# Reading the interface between a minibinder and an ArsR regulator

Our target is an ArsR family transcriptional regulator from Pseudomonadota.

Target sequence: MQRHADEAVSVLKALGSSNRLMLVCQLLDGERAVGELAEALGLAQSVVSQHLSLLRRDGLVTGRRDGQSIYYAISDDRVHALMARLFELYCTDD

Starting binder: SKLSKEEILIGFFFILGVFVSPKNAKLVLPAMKEFQEAIEKYGDDEEEIIKVLKSIIDKFEKNIDPSDENGQKMIKALYKLLEKIQ

The predicted pose of the binder on its target:
Amino acid sequence: MQRHADEAVSVLKALGSSNRLMLVCQLLDGERAVGELAEALGLAQSVVSQHLSLLRRDGLVTGRRDGQSIYYAISDDRVHALMARLFELYCTDD
Amino acid sequence: SKLSKEEILIGFFFILGVFVSPKNAKLVLPAMKEFQEAIEKYGDDEEEIIKVLKSIIDKFEKNIDPSDENGQKMIKALYKLLEKIQ
């Protein structure tokens, strides 16, 4: 109970900004292109790319090229599992 | 029963992060900043944090397009979070 909240605070602090948390949240269901993420957040692509580059450097996301687009996905299984648990806690009826 | 301050904080940011979309980003990004500032300003004052949360929900109710599915889901999730606090 209290442990899930403490873990989530830890992840928030490790991510270092609310923008990075939002980017990771947007990747919960699968990979997304930089342009899609920028549009969803109302941020310039350069700003989104800077945050994604830091997340990639820290091992939290991975990028792959597909034509002119770069697609990002969560690469850290612990982050993915924590975000899925948070979704169950806050975004479902159960 | 009552959620801790940390649980309120995480629930709020997570809900907004999951449901932000192009239709609502103009409202969501300022709300995240406002809530962050409230946490910094009011700290342990749970009642003041709840007032700020209620104010944000009210702004979303008034301004998010009824056709914005993500926005409407966000409002519903925020109401559930508020119920768990009270």
């Amino acid at each position: 109970m209290q442990r899930h909240a403490d873990e989530a605070v830890s992840v928030l602090k490790a991510l270092g900004s609310s923008n990075r948390l939002m980017l990771v949240c947007q990747l919960l269901d699968g990979e997304r292109a930089v342009g899609e993420l920028a549009e969803a957040l109302g941020l310039a692509q350069s700003v989104v790319s800077q945050h994604l580059s830091l997340l990639r450097r820290d091992g939290l996301v991975t990028g792959r090229r597909d034509g002119q687009s770069i697609y990002y996905a969560i690469s850290d299984d612990r982050v993915h599992a924590l975000m899925a648990r948070l979704f169950e806690l806050y975004c479902t009826d159960d | 029963s009552k959620l801790s301050k940390e649980e309120i904080l995480i629930g709020f940011f997570f809900i907004l992060g999951v449901f932000v979309s192009p239709k609502n980003a103009k409202l969501v990004l300022p709300a995240m900043k406002e809530f962050q500032e409230a946490i910094e300003k009011y700290g342990d004052d749970e009642e003041e944090i709840i007032k700020v949360l209620k104010s944000i929900i009210d702004k979303f109710e008034k301004n998010i397009d009824p056709s914005d599915e993500n926005g409407q889901k966000m409002i519903k999730a925020l109401y559930k979070l508020l119920e768990k606090i009270q």

Every structure and binding outcome here comes from computed predictions, and none is measured.

## The edges of the interface

We begin with Pro22→Tyr, in a binder loop where the proline rests against the target's Glu39 and Ala40. The short version of the prediction: likely worse binding. The tyrosine cannot be placed reliably, so we have no new contacts to interpret, though the loop may need proline's rigidity. The starting design remains our baseline.

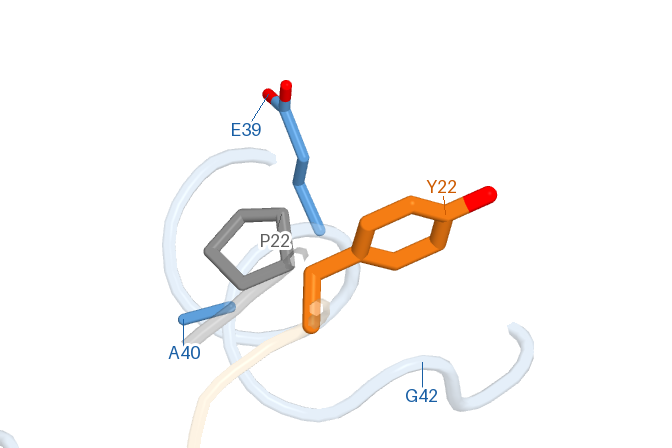
Pro22→Tyr near target Glu39, Ala40 and Gly42, with the old side chain gray, the new one orange and target residues blue. In every panel, a dashed line is a polar contact in that particular model; the text follows the consensus of the predictions, so the two can differ.

Next comes Leu29→Asn in the binder's second helix, where leucine touches target Met22 and Leu43. Once it is introduced, the predicted interaction strengthens. Asparagine hydrogen-bonds to the backbone of target Leu41, and binder Val20 gains contact with Met22. A short polar side chain seems to suit that stretch of backbone, and we carry Asn29 forward.

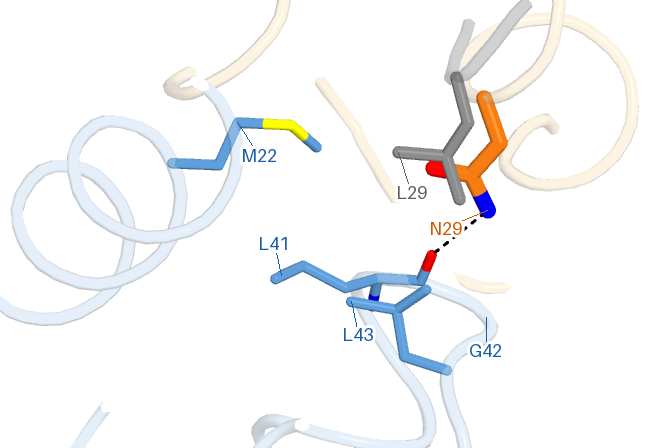
Leu29→Asn beside target Met22, Leu41, Gly42 and Leu43.

In the fourth helix, Lys80→Arg replaces a lysine that, in this baseline, only grazes target Thr92, Asp93 and Asp94. The computed binding verdict: steady. Arginine forms a salt bridge with Asp93 and a hydrogen bond to the Thr92 backbone, but such bonds may be worth little at a chain end where water competes for them. We keep lysine.

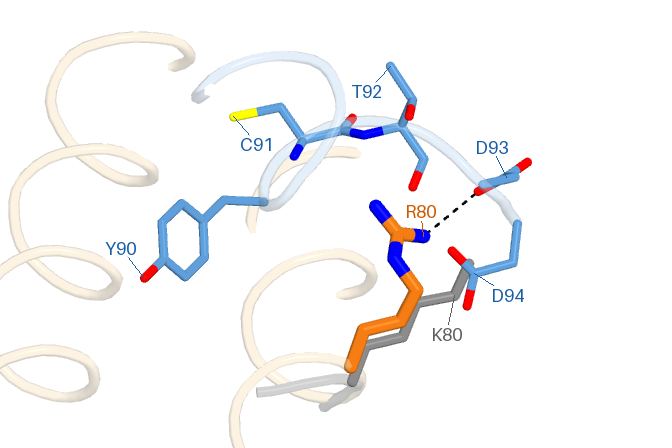
Lys80→Arg with target residues Tyr90 through Asp94.

Back in the second helix, Asn29→Tyr replaces the side chain bonded to target Leu41. We enter this round as a predicted regression from the baseline. No trustworthy pose emerges; perhaps the ring is too large to put a polar group where asparagine does. Asn29 stays.

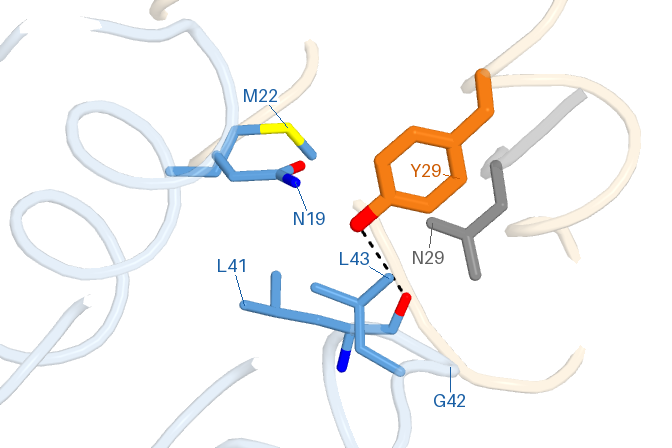
Asn29→Tyr among target Asn19, Met22, Leu41, Gly42 and Leu43.

## The middle of the first helix

Now take Phe14→Trp. The binder's phenylalanine sits among target Cys25, Met83, Leu86, Phe87 and Cys91. This variant is predicted to bind far worse. Its geometry is uncertain, but a reasonable guess is that this hydrophobic pocket cannot take the larger indole ring. We keep Phe14.

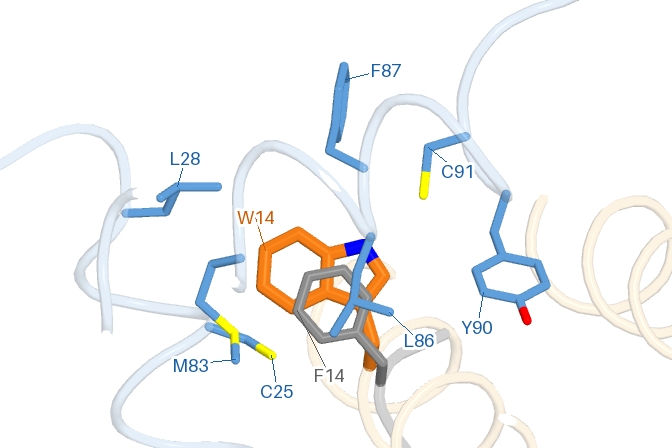
Phe14→Trp with target residues including Cys25, Met83, Leu86, Phe87 and Cys91.

One turn along, Gly17→Tyr changes a residue whose backbone hydrogen-bonds to target Gln26. Against the baseline, it loses heavily on predicted affinity. Again there is no dependable pose. Glycine probably lets the helix come close enough to make that bond, and a ring would get in the way. Gly17 stays.

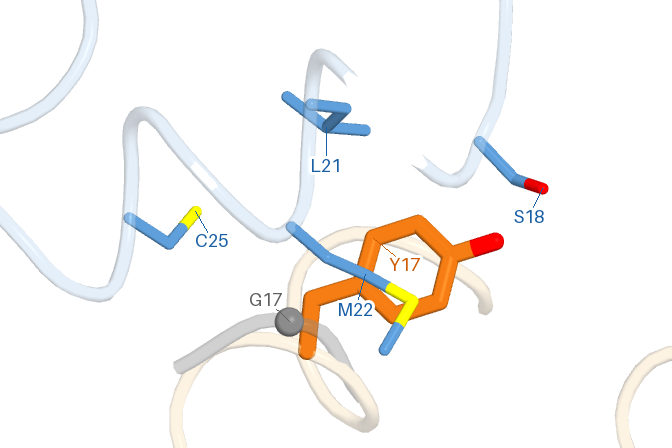
Gly17→Tyr facing target Ser18, Leu21, Met22 and Cys25.

On the same helix, Phe13→Ile replaces a ring lying against target Ser18. The short version: much better binding is expected. Isoleucine keeps that contact and also reaches target Leu21, while binder Val20 picks up target Ala40. A compact, branched side chain may let the surfaces settle together more closely. Ile13 joins the baseline.

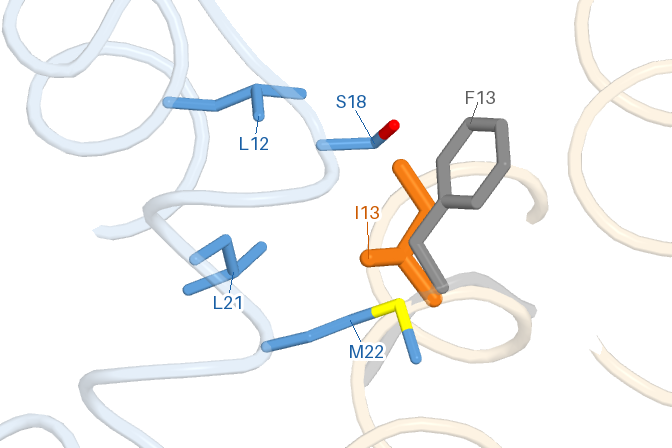
Phe13→Ile near target Leu12, Ser18, Leu21 and Met22.

## The loop and the flanks of the first helix

Val20→Gln takes us into the binder's loop. Valine touches target Met22, Ala40 and Leu41, and its backbone bonds to Gln26. With the substitution in place, the modelled interaction weakens sharply. Glutamine adds hydrogen bonds to the Ala40 and Leu41 backbones and keeps every old contact except Met22. The new bonds apparently cannot repay the lost packing and the cost of taking an amide out of water. We retain valine.

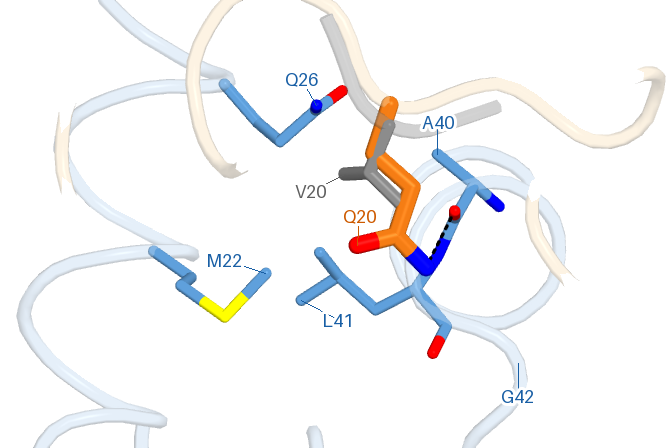
Val20→Gln with target Met22, Gln26, Ala40, Leu41 and Gly42.

Just before the loop, Val18→Ala changes a side chain that meets target Cys25, Phe87 and Cys91. The predicted binding verdict: worsened. Alanine reaches only Phe87, presumably leaving part of the hydrophobic patch uncovered, so Val18 stays.

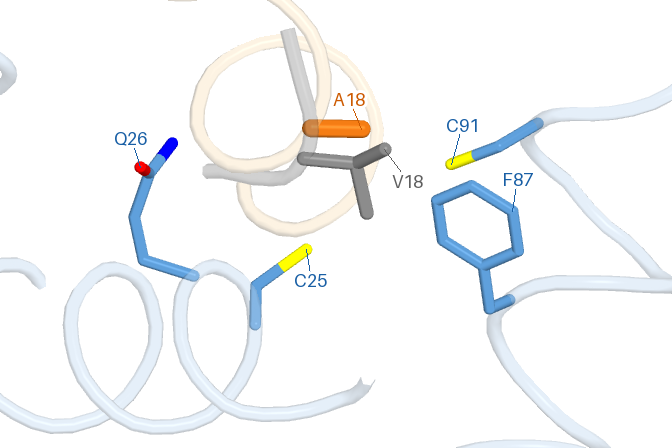
Val18→Ala beside target Cys25, Gln26, Phe87 and Cys91.

This round combines Gly11→Tyr + Ser21→Trp. The binder's glycine brushes target Tyr90, and its serine makes equally faint contact with target Glu39 and Ala40. The pair goes down as a computed step back from the baseline.

Tyr11 now lies against target Leu86 and Tyr90, while Trp21 hardly reaches Ala40. Binder Ile10 gains target Lys13, and binder Lys80 gains Tyr90. However, binder Glu6 leaves target Val9, and binder Glu7 loses target Ala5 and its backbone hydrogen bond with Tyr90, coming near the like-charged target Asp6. The start of the helix may be displaced, though we cannot divide the blame between the substitutions. Neither is kept.

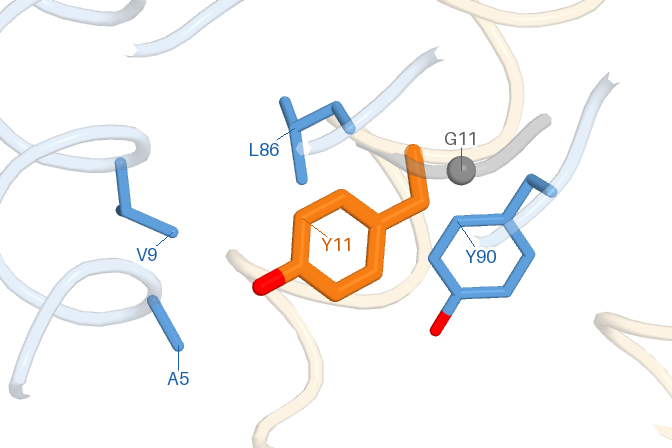
Gly11→Tyr near target Ala5, Val9, Leu86 and Tyr90.

Another pair is Phe19→Val + Gln36→His. The phenylalanine leans on target Cys91, and the glutamine, over in the second helix, skims target Ser18. This variant is expected to bind far worse. His36 hydrogen-bonds to Ser18, but Val19 has no stable partner on the target. Binder Glu7 also loses its bond with target Tyr90, and binder Val20 leaves target Ala40. Losing the ring is a plausible cause, although neither substitution is tested alone. We drop both.

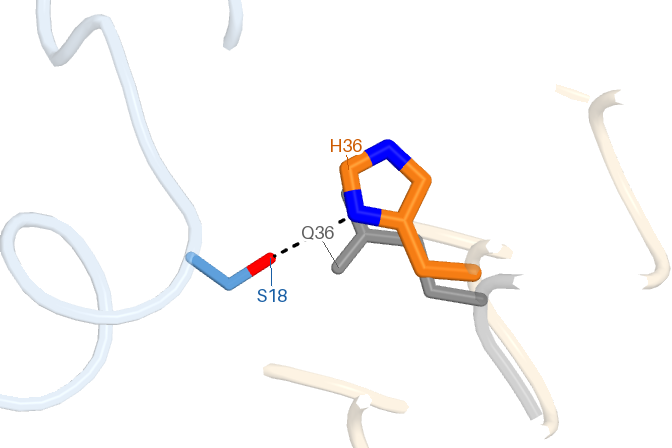
Gln36→His next to target Ser18.

Now Ser21→Leu, at the loop serine that sits just within reach of target Glu39 and Ala40. On computed affinity, it loses to the baseline by a wide margin. Leucine scarcely meets Ala40, and neighbouring binder Val20 loses target Leu41. A bulky residue here may distort the loop while offering little in return. Ser21 stays.

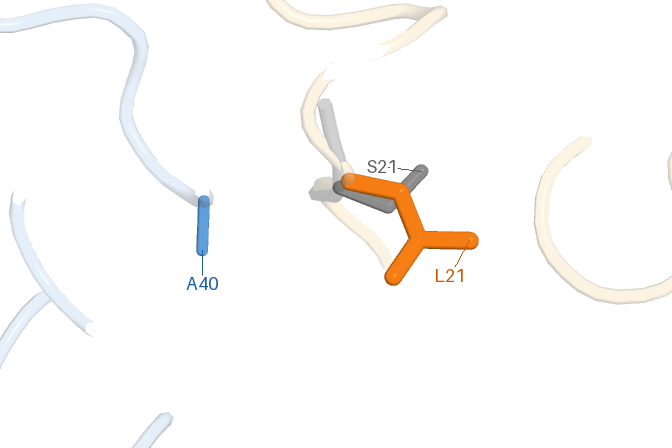
Ser21→Leu beside target Ala40.

Returning to the first helix, Ile13→Thr changes the residue that touches target Ser18 and Leu21. In short, the prediction is likely no change. Threonine holds both contacts, although binder Glu7 loses its bond with target Tyr90. Threonine and isoleucine both branch close to the backbone and are smaller than phenylalanine, so shape may matter more here than hydrophobicity. We stay with Ile13.

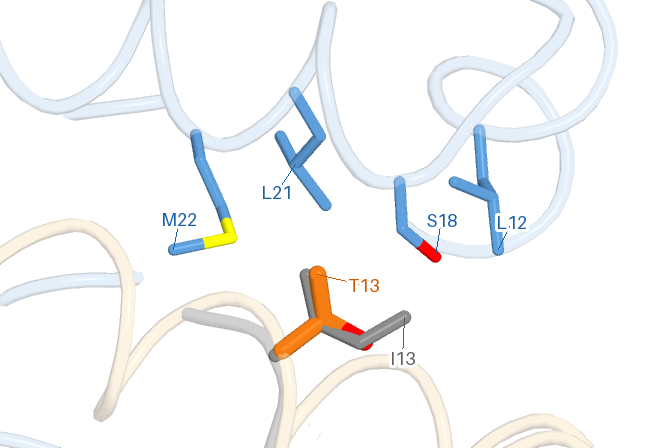
Ile13→Thr among target Leu12, Ser18, Leu21 and Met22.

Next is Gly11→Trp, at the glycine in glancing contact with target Tyr90. Once it is introduced, the predicted interaction weakens. Tryptophan packs against Tyr90, but binder Ile15 loses its own contact with that residue, as binder Glu7 loses its hydrogen bond. Binder Glu6 also comes away from target Val9. The ring seems to crowd out existing contacts, and we keep glycine.

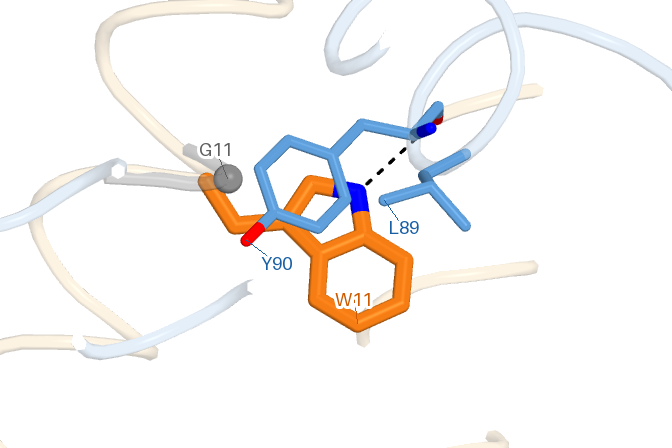
Gly11→Trp with target Leu89 and Tyr90.

Gly11→Met puts a flexible chain at the same spot beside target Tyr90. The modelled binding verdict: worsened. Methionine meets Tyr90, the same contacts disappear as with tryptophan, and binder Glu7 now touches target Val9 and approaches the negatively charged target Asp6. Every replacement tried for Gly11 disturbs the start of the helix, suggesting there is little room even for a flexible side chain. The baseline holds.

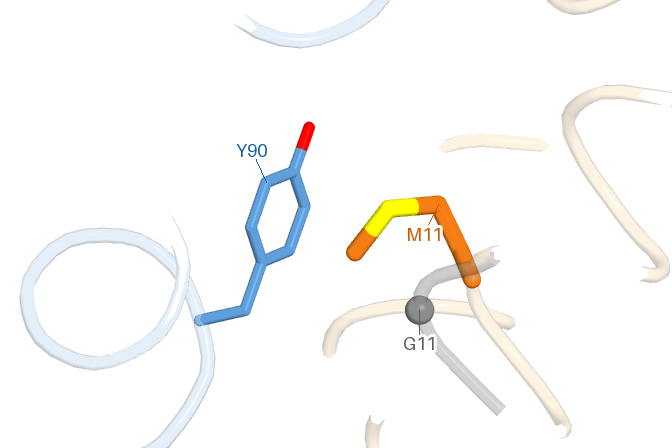
Gly11→Met next to target Tyr90.

## The contacts around target Cys91 and Ser18

Consider Phe19→Tyr + Met32→Leu. The binder's phenylalanine touches target Cys91, and its methionine spans target Ser18 and Met22. We enter this one as a predicted improvement on the baseline. Tyr19 keeps Cys91, while Leu32 keeps only Ser18, so the contacts do not explain the gain, and we cannot credit either substitution alone. Both go forward.

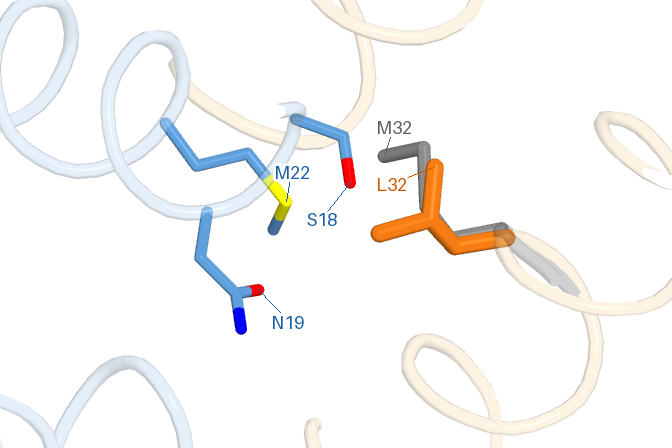
Met32→Leu near target Ser18, Asn19 and Met22.

Leu32→Ile then moves the branch point of the side chain resting on target Ser18. This variant is predicted to bind about equally well. Isoleucine touches target Met22 instead, which suggests that either contact can serve. We keep leucine.

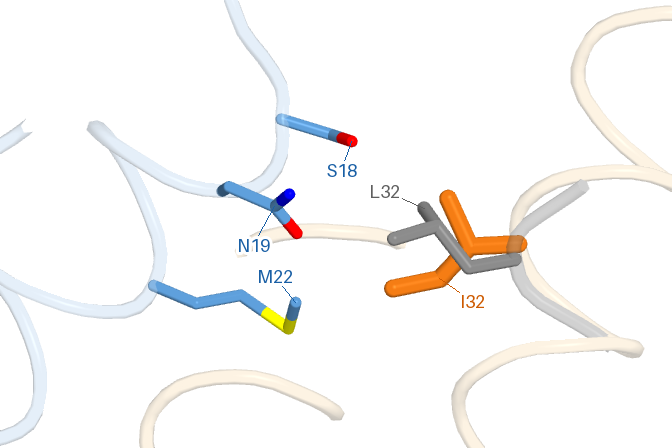
Leu32→Ile with target Ser18, Asn19 and Met22.

## The interface as a whole

The best design in the series carries Phe13→Ile + Phe19→Tyr + Leu29→Asn + Met32→Leu. Its predicted binding is far better than the start's, and its interface is modelled with confidence.

Final binder: SKLSKEEILIGFIFILGVYVSPKNAKLVNPALKEFQEAIEKYGDDEEEIIKVLKSIIDKFEKNIDPSDENGQKMIKALYKLLEKIQ

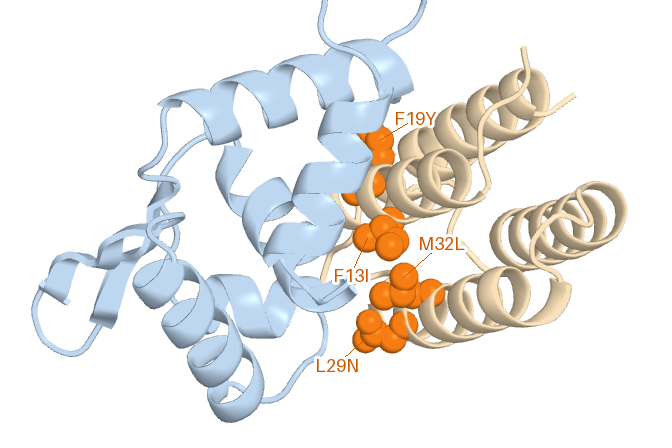
The final complex, with the target pale blue, the binder pale orange and side chains that differ from the start as orange spheres.

So what does this target want? The predictions favor a first helix with closely fitted hydrophobic side chains. Binder Phe14 and Val18 cover the patch around target Cys25, Phe87 and Cys91, with an aromatic residue at 19 alongside. Position 13 does best with a compact, branched residue facing target Ser18 and Leu21. Binder Ile10 and Ile15 add packing, though neither is varied here.

The predictions also favor glycine at binder positions 11 and 17, and a loop that keeps Val20, Ser21 and Pro22, with the backbones of Gly17 and Val20 bonded to target Gln26. In the second helix, they prefer asparagine at 29, reaching the backbone of target Leu41. Binder position 32 accepts leucine or isoleucine, and position 80 accepts lysine or arginine.

What they discourage is enlarging Phe14, trimming Val18, putting glutamine at 20, or adding bulk at binder positions 11, 17, 21, 22 or 29. On this target, an added contact or hydrogen bond has to be weighed against the packing it displaces.